The target is a Sel1 repeat family protein from Thioalkalivibrio, possibly a single domain of it. Its binding site is largely helical, with a run of acidic side chains beside hydrophobic patches and several arginines.

Target sequence: MHWVKLGTGMAVTGLAKRTVWRRVAGRPEWKRNVDEPLQRAQVALEALRDDLLLRVEGEDDLAMIVRADQGDADAMTDLALMLRVAGEDAAALPWLQKAADAGHPDAMHWVGRALVAGDGMPPDQARGLEWLQRSADAGHAISRQQVDALGL

The starting design is a minibinder of 77 residues: MYRRYRRFLKKVFENDEGFDKVLEILRRLAEKLSPQNRKIIEERLKKAEDGKGNRYERKRYIYRLGAAIESLELFER

The binder's fourth helix lies across the site, from target Asp60 to Ala149, with helices 1 and 3 adding contacts. Each mutant is built on the best design so far and compared with it, and substitutions always refer to the binder. Every structure and change in binding here is computed, not measured.

Assume S71D and F75E are introduced. Is binding to the target predicted to drop?

Prediction: Yes, sharply. On helix 4, Ser71 hydrogen-bonds to target His109 and Gln146 and touches Trp110, whereas Asp71 only rests against His109. Binder Glu75 gains a hydrogen bond to target Gln146 but loses the phenylalanine's contacts with Gln145 and Ala149. This end of the site may take charge poorly, though neither substitution is tested alone. Both are discarded.

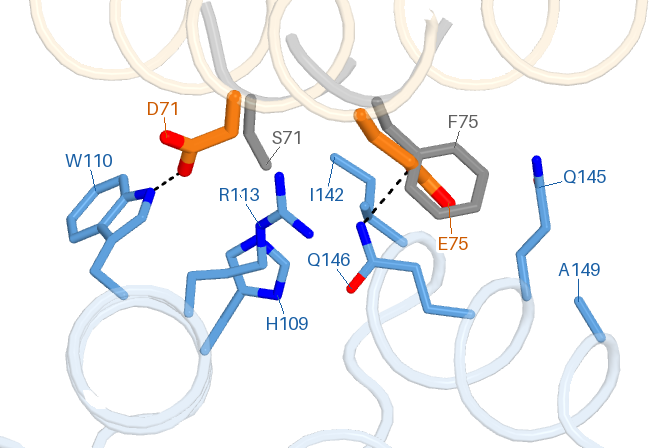
S71D and F75E near target His109, Trp110 and Gln146, with old side chains gray, new ones orange and target residues blue. In every panel, a dashed line is a polar contact in that particular model; the description keeps to bonds found in a majority of the models.

What does A68V do to binding?

Prediction: It greatly impairs binding. Ala68, on helix 4, only grazes target Ile142. Valine presses against it, while binder Arg44 loses its hydrogen bond to target His140. The added bulk probably displaces neighbouring contacts, and alanine stays.

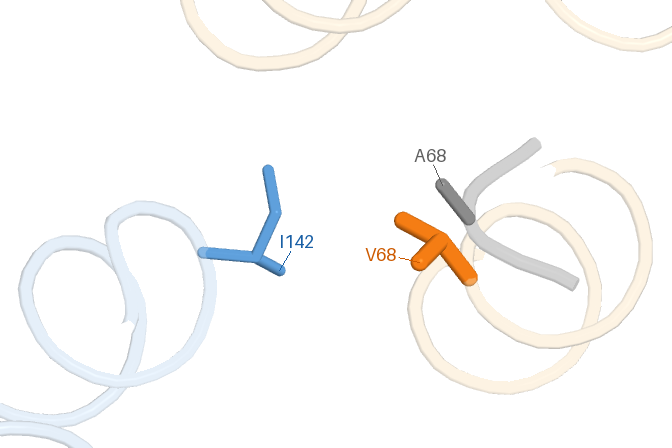
A68V beside target Ile142.

In the model, do R6N and L9K tighten or loosen the complex?

Prediction: Neither; it is about as stable as before. On helix 1, Asn6 gives up the arginine's salt bridge to target Asp89 and hydrogen bond to the Arg84 backbone. Binder Lys9 touches target Val85 as leucine does, and becomes the positive charge near Arg84. A new salt bridge from binder Arg60 to target Asp74 may offset the losses. The pair is not kept.

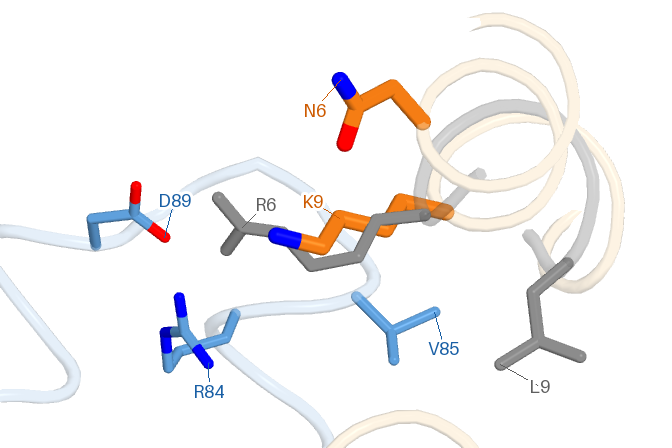
R6N and L9K with target Arg84, Val85 and Asp89.

Would Y56F help or hurt the interaction?

Prediction: Neither, really. Removing this helix 4 hydroxyl costs a hydrogen bond to target Arg67, but the ring still lies against Asp60 and Met64 and also meets Asp61. The hydroxyl seems dispensable, though tyrosine is retained.

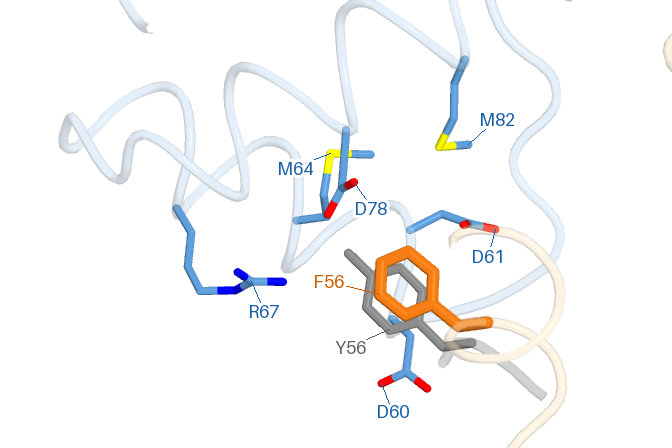
Y56F among target Asp60, Asp61, Met64 and Arg67.

Is it fair to say that the mutant with Y63F and A68I outperforms the best design so far?

Prediction: No, it underperforms and is dropped. On helix 4, Phe63 keeps the tyrosine's contacts with target Met82 and Val85 and adds Leu81. Binder Ile68, like alanine, hardly reaches target Ile142. Binder Arg44 loses its bond to target His140, as with A68V, which hints at crowding without separating the two substitutions.

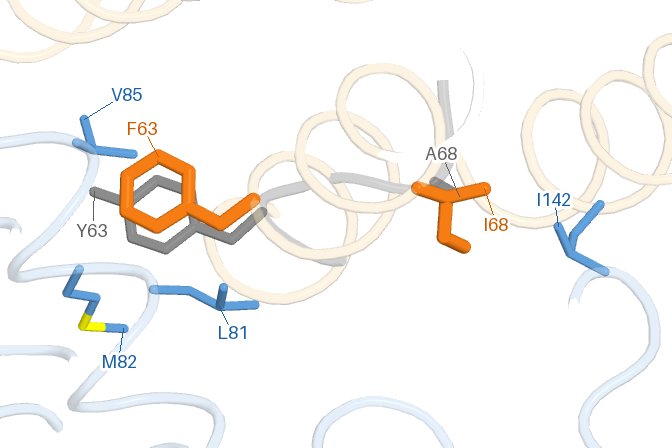
Y63F and A68I with target Leu81, Met82, Val85 and Ile142.

How is binding affected by R44E?

Prediction: Negatively. Arg44 reaches from helix 3 to form a salt bridge with target Asp106 and a hydrogen bond with His140. Glutamate finds no lasting partner, plausibly because the aspartate repels it. Arginine stays.

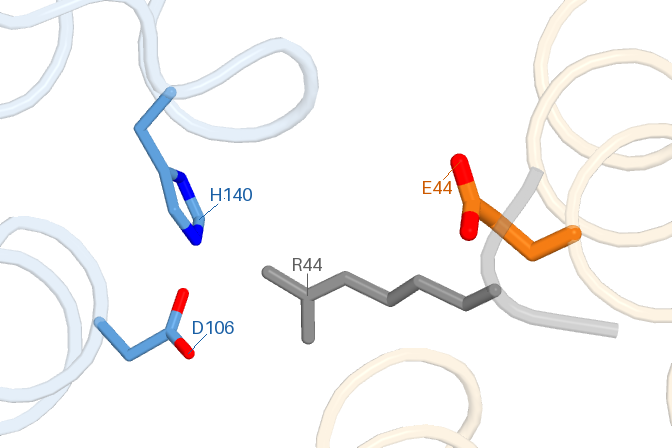
R44E near target Asp106 and His140.

Suppose R60W and Y63W are introduced together. Is binding expected to fall?

Prediction: Yes, steeply, and both are discarded. On helix 4, Arg60 pairs with target Asp78, and binder Tyr63 covers target Met82 and Val85. The mutant cannot be placed reliably on the target, so its contacts are unknown. Lost charge and excess bulk are both possible causes.

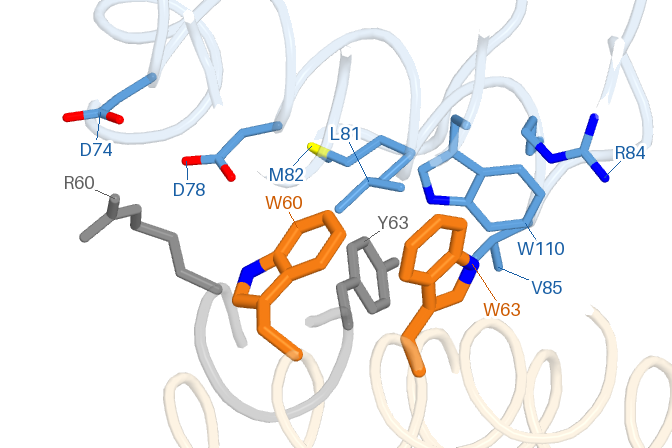
R60W and Y63W with target Asp78, Met82 and Val85.

What effect does L72K have on binding?

Prediction: It severely impairs binding. Leu72, on helix 4, sits against target Ile142, and with lysine there is no dependable bound arrangement to inspect. A charged group presumably suits this hydrophobic spot poorly. Leucine remains.

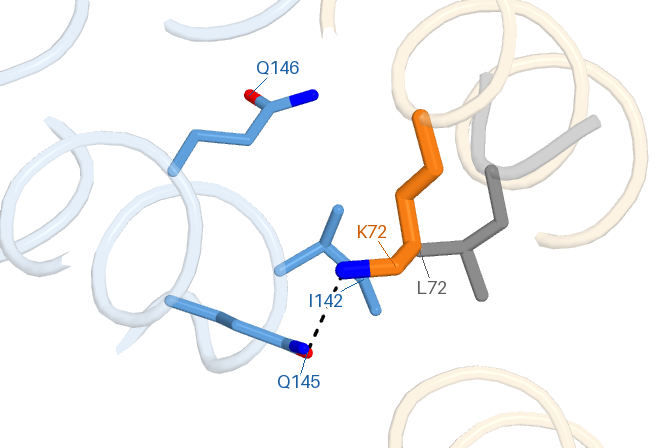
L72K with target Ile142, Gln145 and Gln146.

Do A67M and E70I tighten or loosen the modelled complex?

Prediction: They loosen it. On helix 4, Ala67 touches target Leu81 and Trp110, while methionine keeps only Trp110. Binder Ile70 loses the glutamate's salt bridge to target Arg84 and its contact with Trp110. The extra hydrophobic surface apparently finds little to cover, and neither substitution is kept.

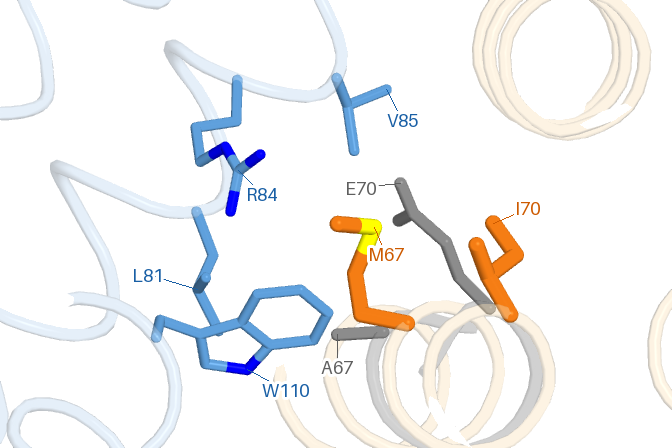
A67M and E70I near target Leu81, Arg84 and Trp110.

Would K10N with Y63F help or hurt?

Prediction: Help, and both are carried forward. On helix 1, Lys10 merely brushes target Val85 and Ala86, whereas the shorter asparagine hydrogen-bonds to the Val85 backbone. Binder Phe63 keeps the ring on target Met82 and Val85, a nonpolar surface that should need no hydroxyl. Either substitution could drive the gain, which comes despite binder Glu70 losing its salt bridge to target Arg84.

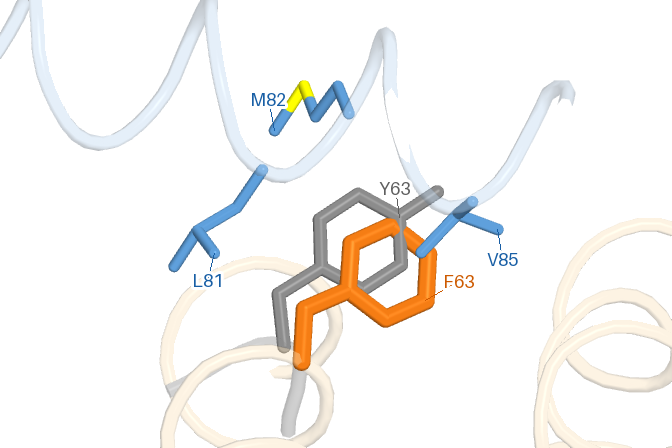
Y63F against target Leu81, Met82 and Val85.

Does the mutant with V12M and G53L outperform the best design so far?

Prediction: No, it falls far short and is set aside. Neither position 12, on helix 1, nor position 53, in a loop, holds the target before or after. Binder Arg44 loses its salt bridge to target Asp106, so the effect may be indirect, with larger side chains disturbing the binder's own shape.

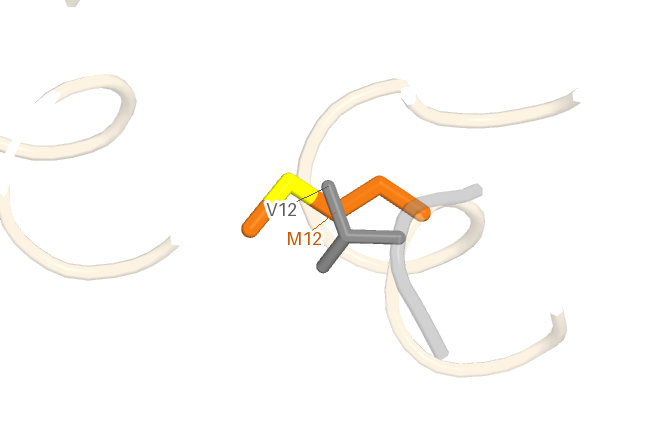
V12M, with no target residue close enough to draw.

How is binding affected by F63Y with R64N?

Prediction: Very negatively, and neither is kept. Arg64, on helix 4, forms salt bridges with target Asp74, Asp78 and Asp106, which a short, neutral asparagine cannot do. The mutant has no trustworthy pose. Since tyrosine at binder position 63 covers target Met82 and Val85 in the starting design, much as phenylalanine does, the lost charge is a plausible cause, but it is not isolated.

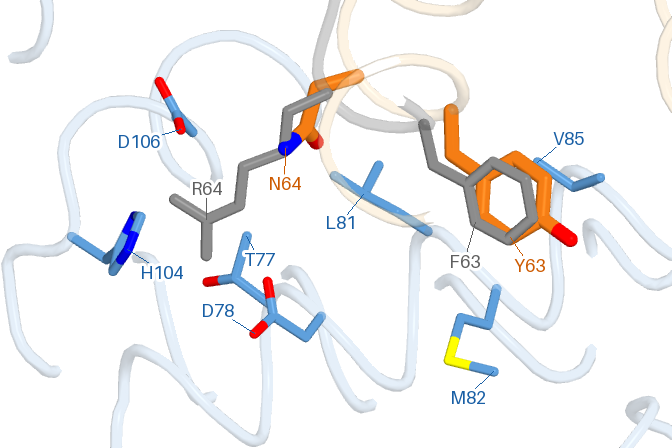
F63Y and R64N with target Asp78, Met82, Val85 and Asp106.

Assume F63I and S71Y are made. Is binding predicted to drop?

Prediction: Yes, by a wide margin. Ile63 adds target Leu81 to the ring's former contacts. Binder Tyr71 exchanges the serine's hydrogen bonds to target His109 and Gln146 for bonds to Trp110 and Arg113. These local contacts do not explain the drop, though binder Arg44 again parts from target Asp106. The pair is discarded.

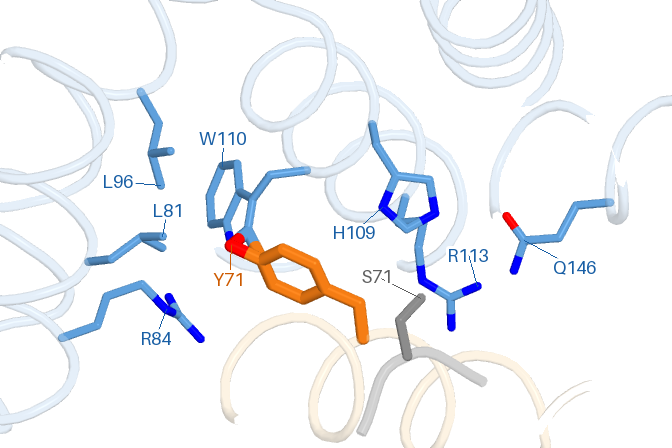
S71Y among target His109, Trp110, Arg113 and Gln146.

What do G18A and L74D do to binding?

Prediction: They enhance it, and both are carried forward. Position 18, on helix 2, stays off the target, and position 74, on helix 4, only skims target Arg113 with either side chain. Binder Met1 gains contacts with target Leu81 and Arg84. Alanine may steady its helix and aspartate may complement the nearby arginine, but the contacts do not settle the cause.

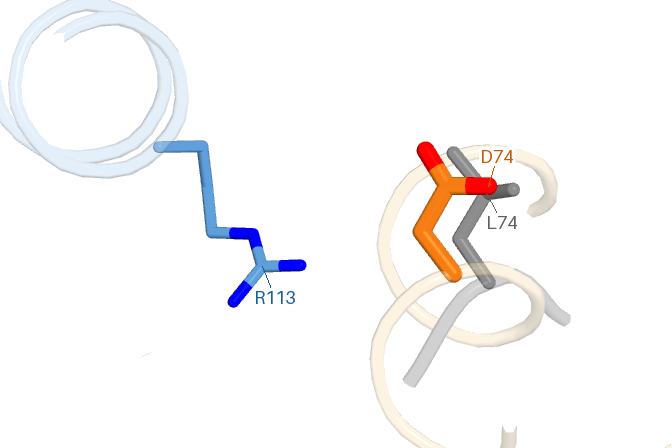
L74D near target Arg113.

In the model, do L45I and R77Q tighten or loosen the complex?

Prediction: They loosen it greatly and are dropped. Position 45, on helix 3, and position 77, at the binder's end, have no stable target contact in either form. Binder Met1 leaves target Leu81 and Arg84, while binder Asp74 gains a salt bridge to target Arg113. These shifts do not clearly account for so large a loss.

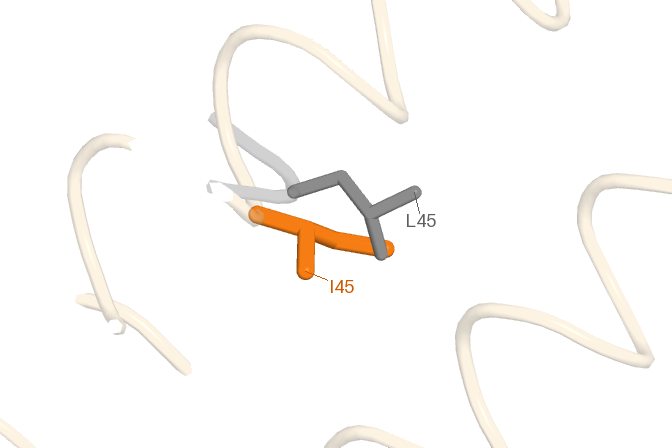
L45I, with no target residue near enough to show.

Would R60F help or hurt the interaction?

Prediction: Hurt, badly. Arg60 forms salt bridges with target Asp74 and Asp78. Phenylalanine lies against target Asp78, Leu81 and Met82 but cannot pair with a charge, and binder Arg44 also loses target Asp106. Nonpolar contact seems a poor replacement for positive charge in this acidic patch, and arginine stays.

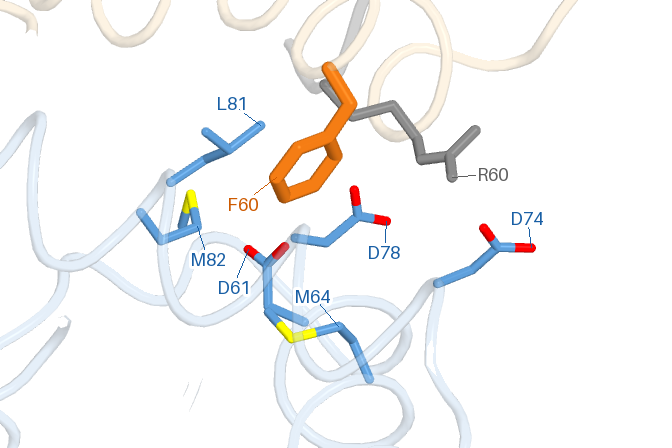
R60F among target Asp74, Asp78, Leu81 and Met82.

Can we say that the F13P mutant outperforms the best design so far?

Prediction: No, it does far worse. Phe13, on helix 1, rests on target Arg55 and Glu57, while proline reaches only Glu57. Proline also lacks the backbone hydrogen used in helical bonding, so it may distort the helix. Phenylalanine is retained.

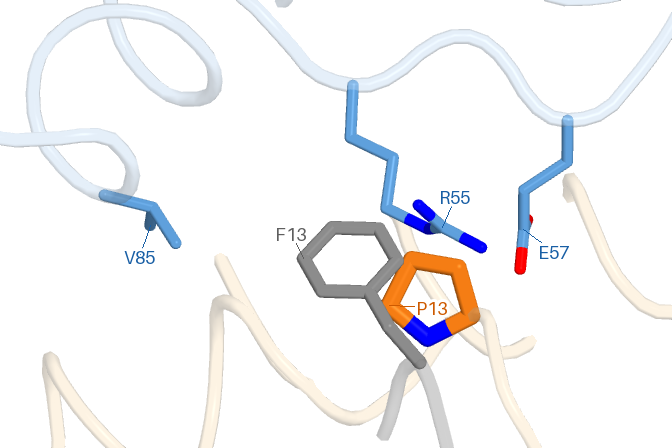
F13P with target Arg55, Glu57 and Val85.

How is binding affected by Y56F in the present background?

Prediction: Hardly at all. The hydrogen bond to target Arg67 disappears, while the ring keeps its contacts with Asp60, Asp61, Met64 and Met82. This again suggests that the hydroxyl adds little. Tyrosine stays.

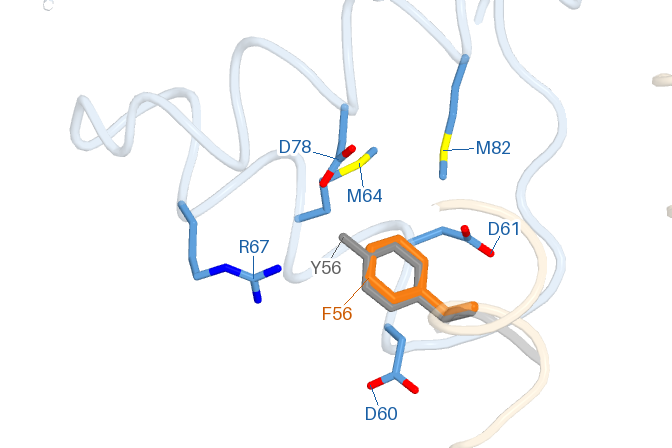
Y56F with target Asp60, Asp61, Met64, Arg67 and Met82.

Suppose Y2H is introduced. Is binding expected to drop?

Prediction: No, it is expected to rise, and the substitution is kept. Tyr2, in the binder's opening loop, touches target Leu81, Arg84 and Val85, whereas histidine makes no persistent contact. Binder Met1 shifts to target Val85, binder Phe63 reaches target Leu81, and binder Glu70 regains its salt bridge to target Arg84. Removing the tyrosine may free this patch for helix 4.

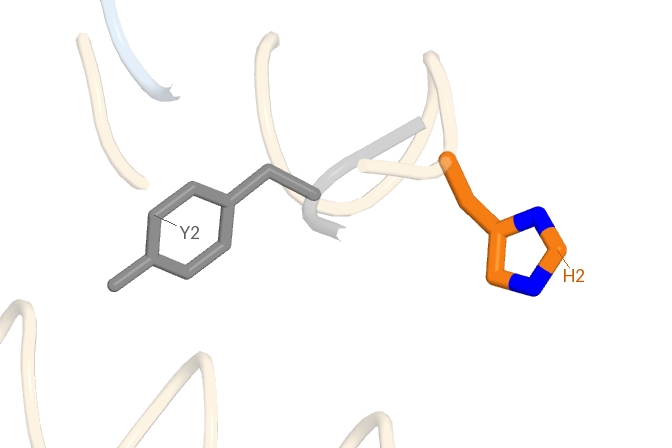
Y2H, with the old binder laid onto the new pose and no target residue close enough to draw.

The best design overall carries Y2H, K10N, G18A, Y63F and L74D. It is predicted to bind far better than the start, and its interface is modelled with confidence.

Final sequence: MHRRYRRFLNKVFENDEAFDKVLEILRRLAEKLSPQNRKIIEERLKKAEDGKGNRYERKRYIFRLGAAIESLEDFER

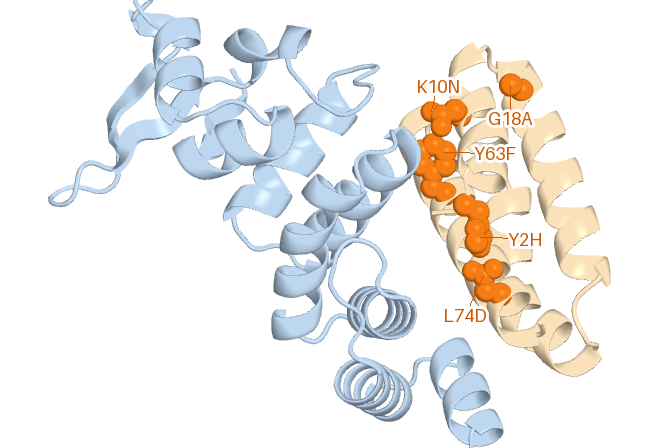
The final complex, with the target pale blue, the binder pale orange and side chains that differ from the start as orange spheres.

What, then, does this target want from a binder? The predictions favor arginines at binder positions 44, 60 and 64, facing the acidic patch of target Asp74, Asp78 and Asp106. Around them they favor nonpolar contact: binder Phe63 on target Leu81, Met82 and Val85, binder Leu72 on target Ile142, and binder Phe75 on target Ala149 and Leu150. Binder Phe13 lies along target Arg55 and Glu57, and either tyrosine or phenylalanine serves at binder position 56.

The favored design keeps small side chains where helix 4 runs close to the target, with alanines at 67 and 68 and a hydrogen-bonding serine at 71. Binder Asn10 bonds to the target's Val85 backbone, and binder Glu70 pairs with target Arg84. Several of these preferences rest on paired substitutions and are less certain.

The predictions argue against removing or reversing the central positive charges, putting charge at binder position 72, enlarging the small residues of helix 4, or placing proline at position 13. They also counsel care away from the interface, where substitutions accompany both gains and large losses in modelled binding.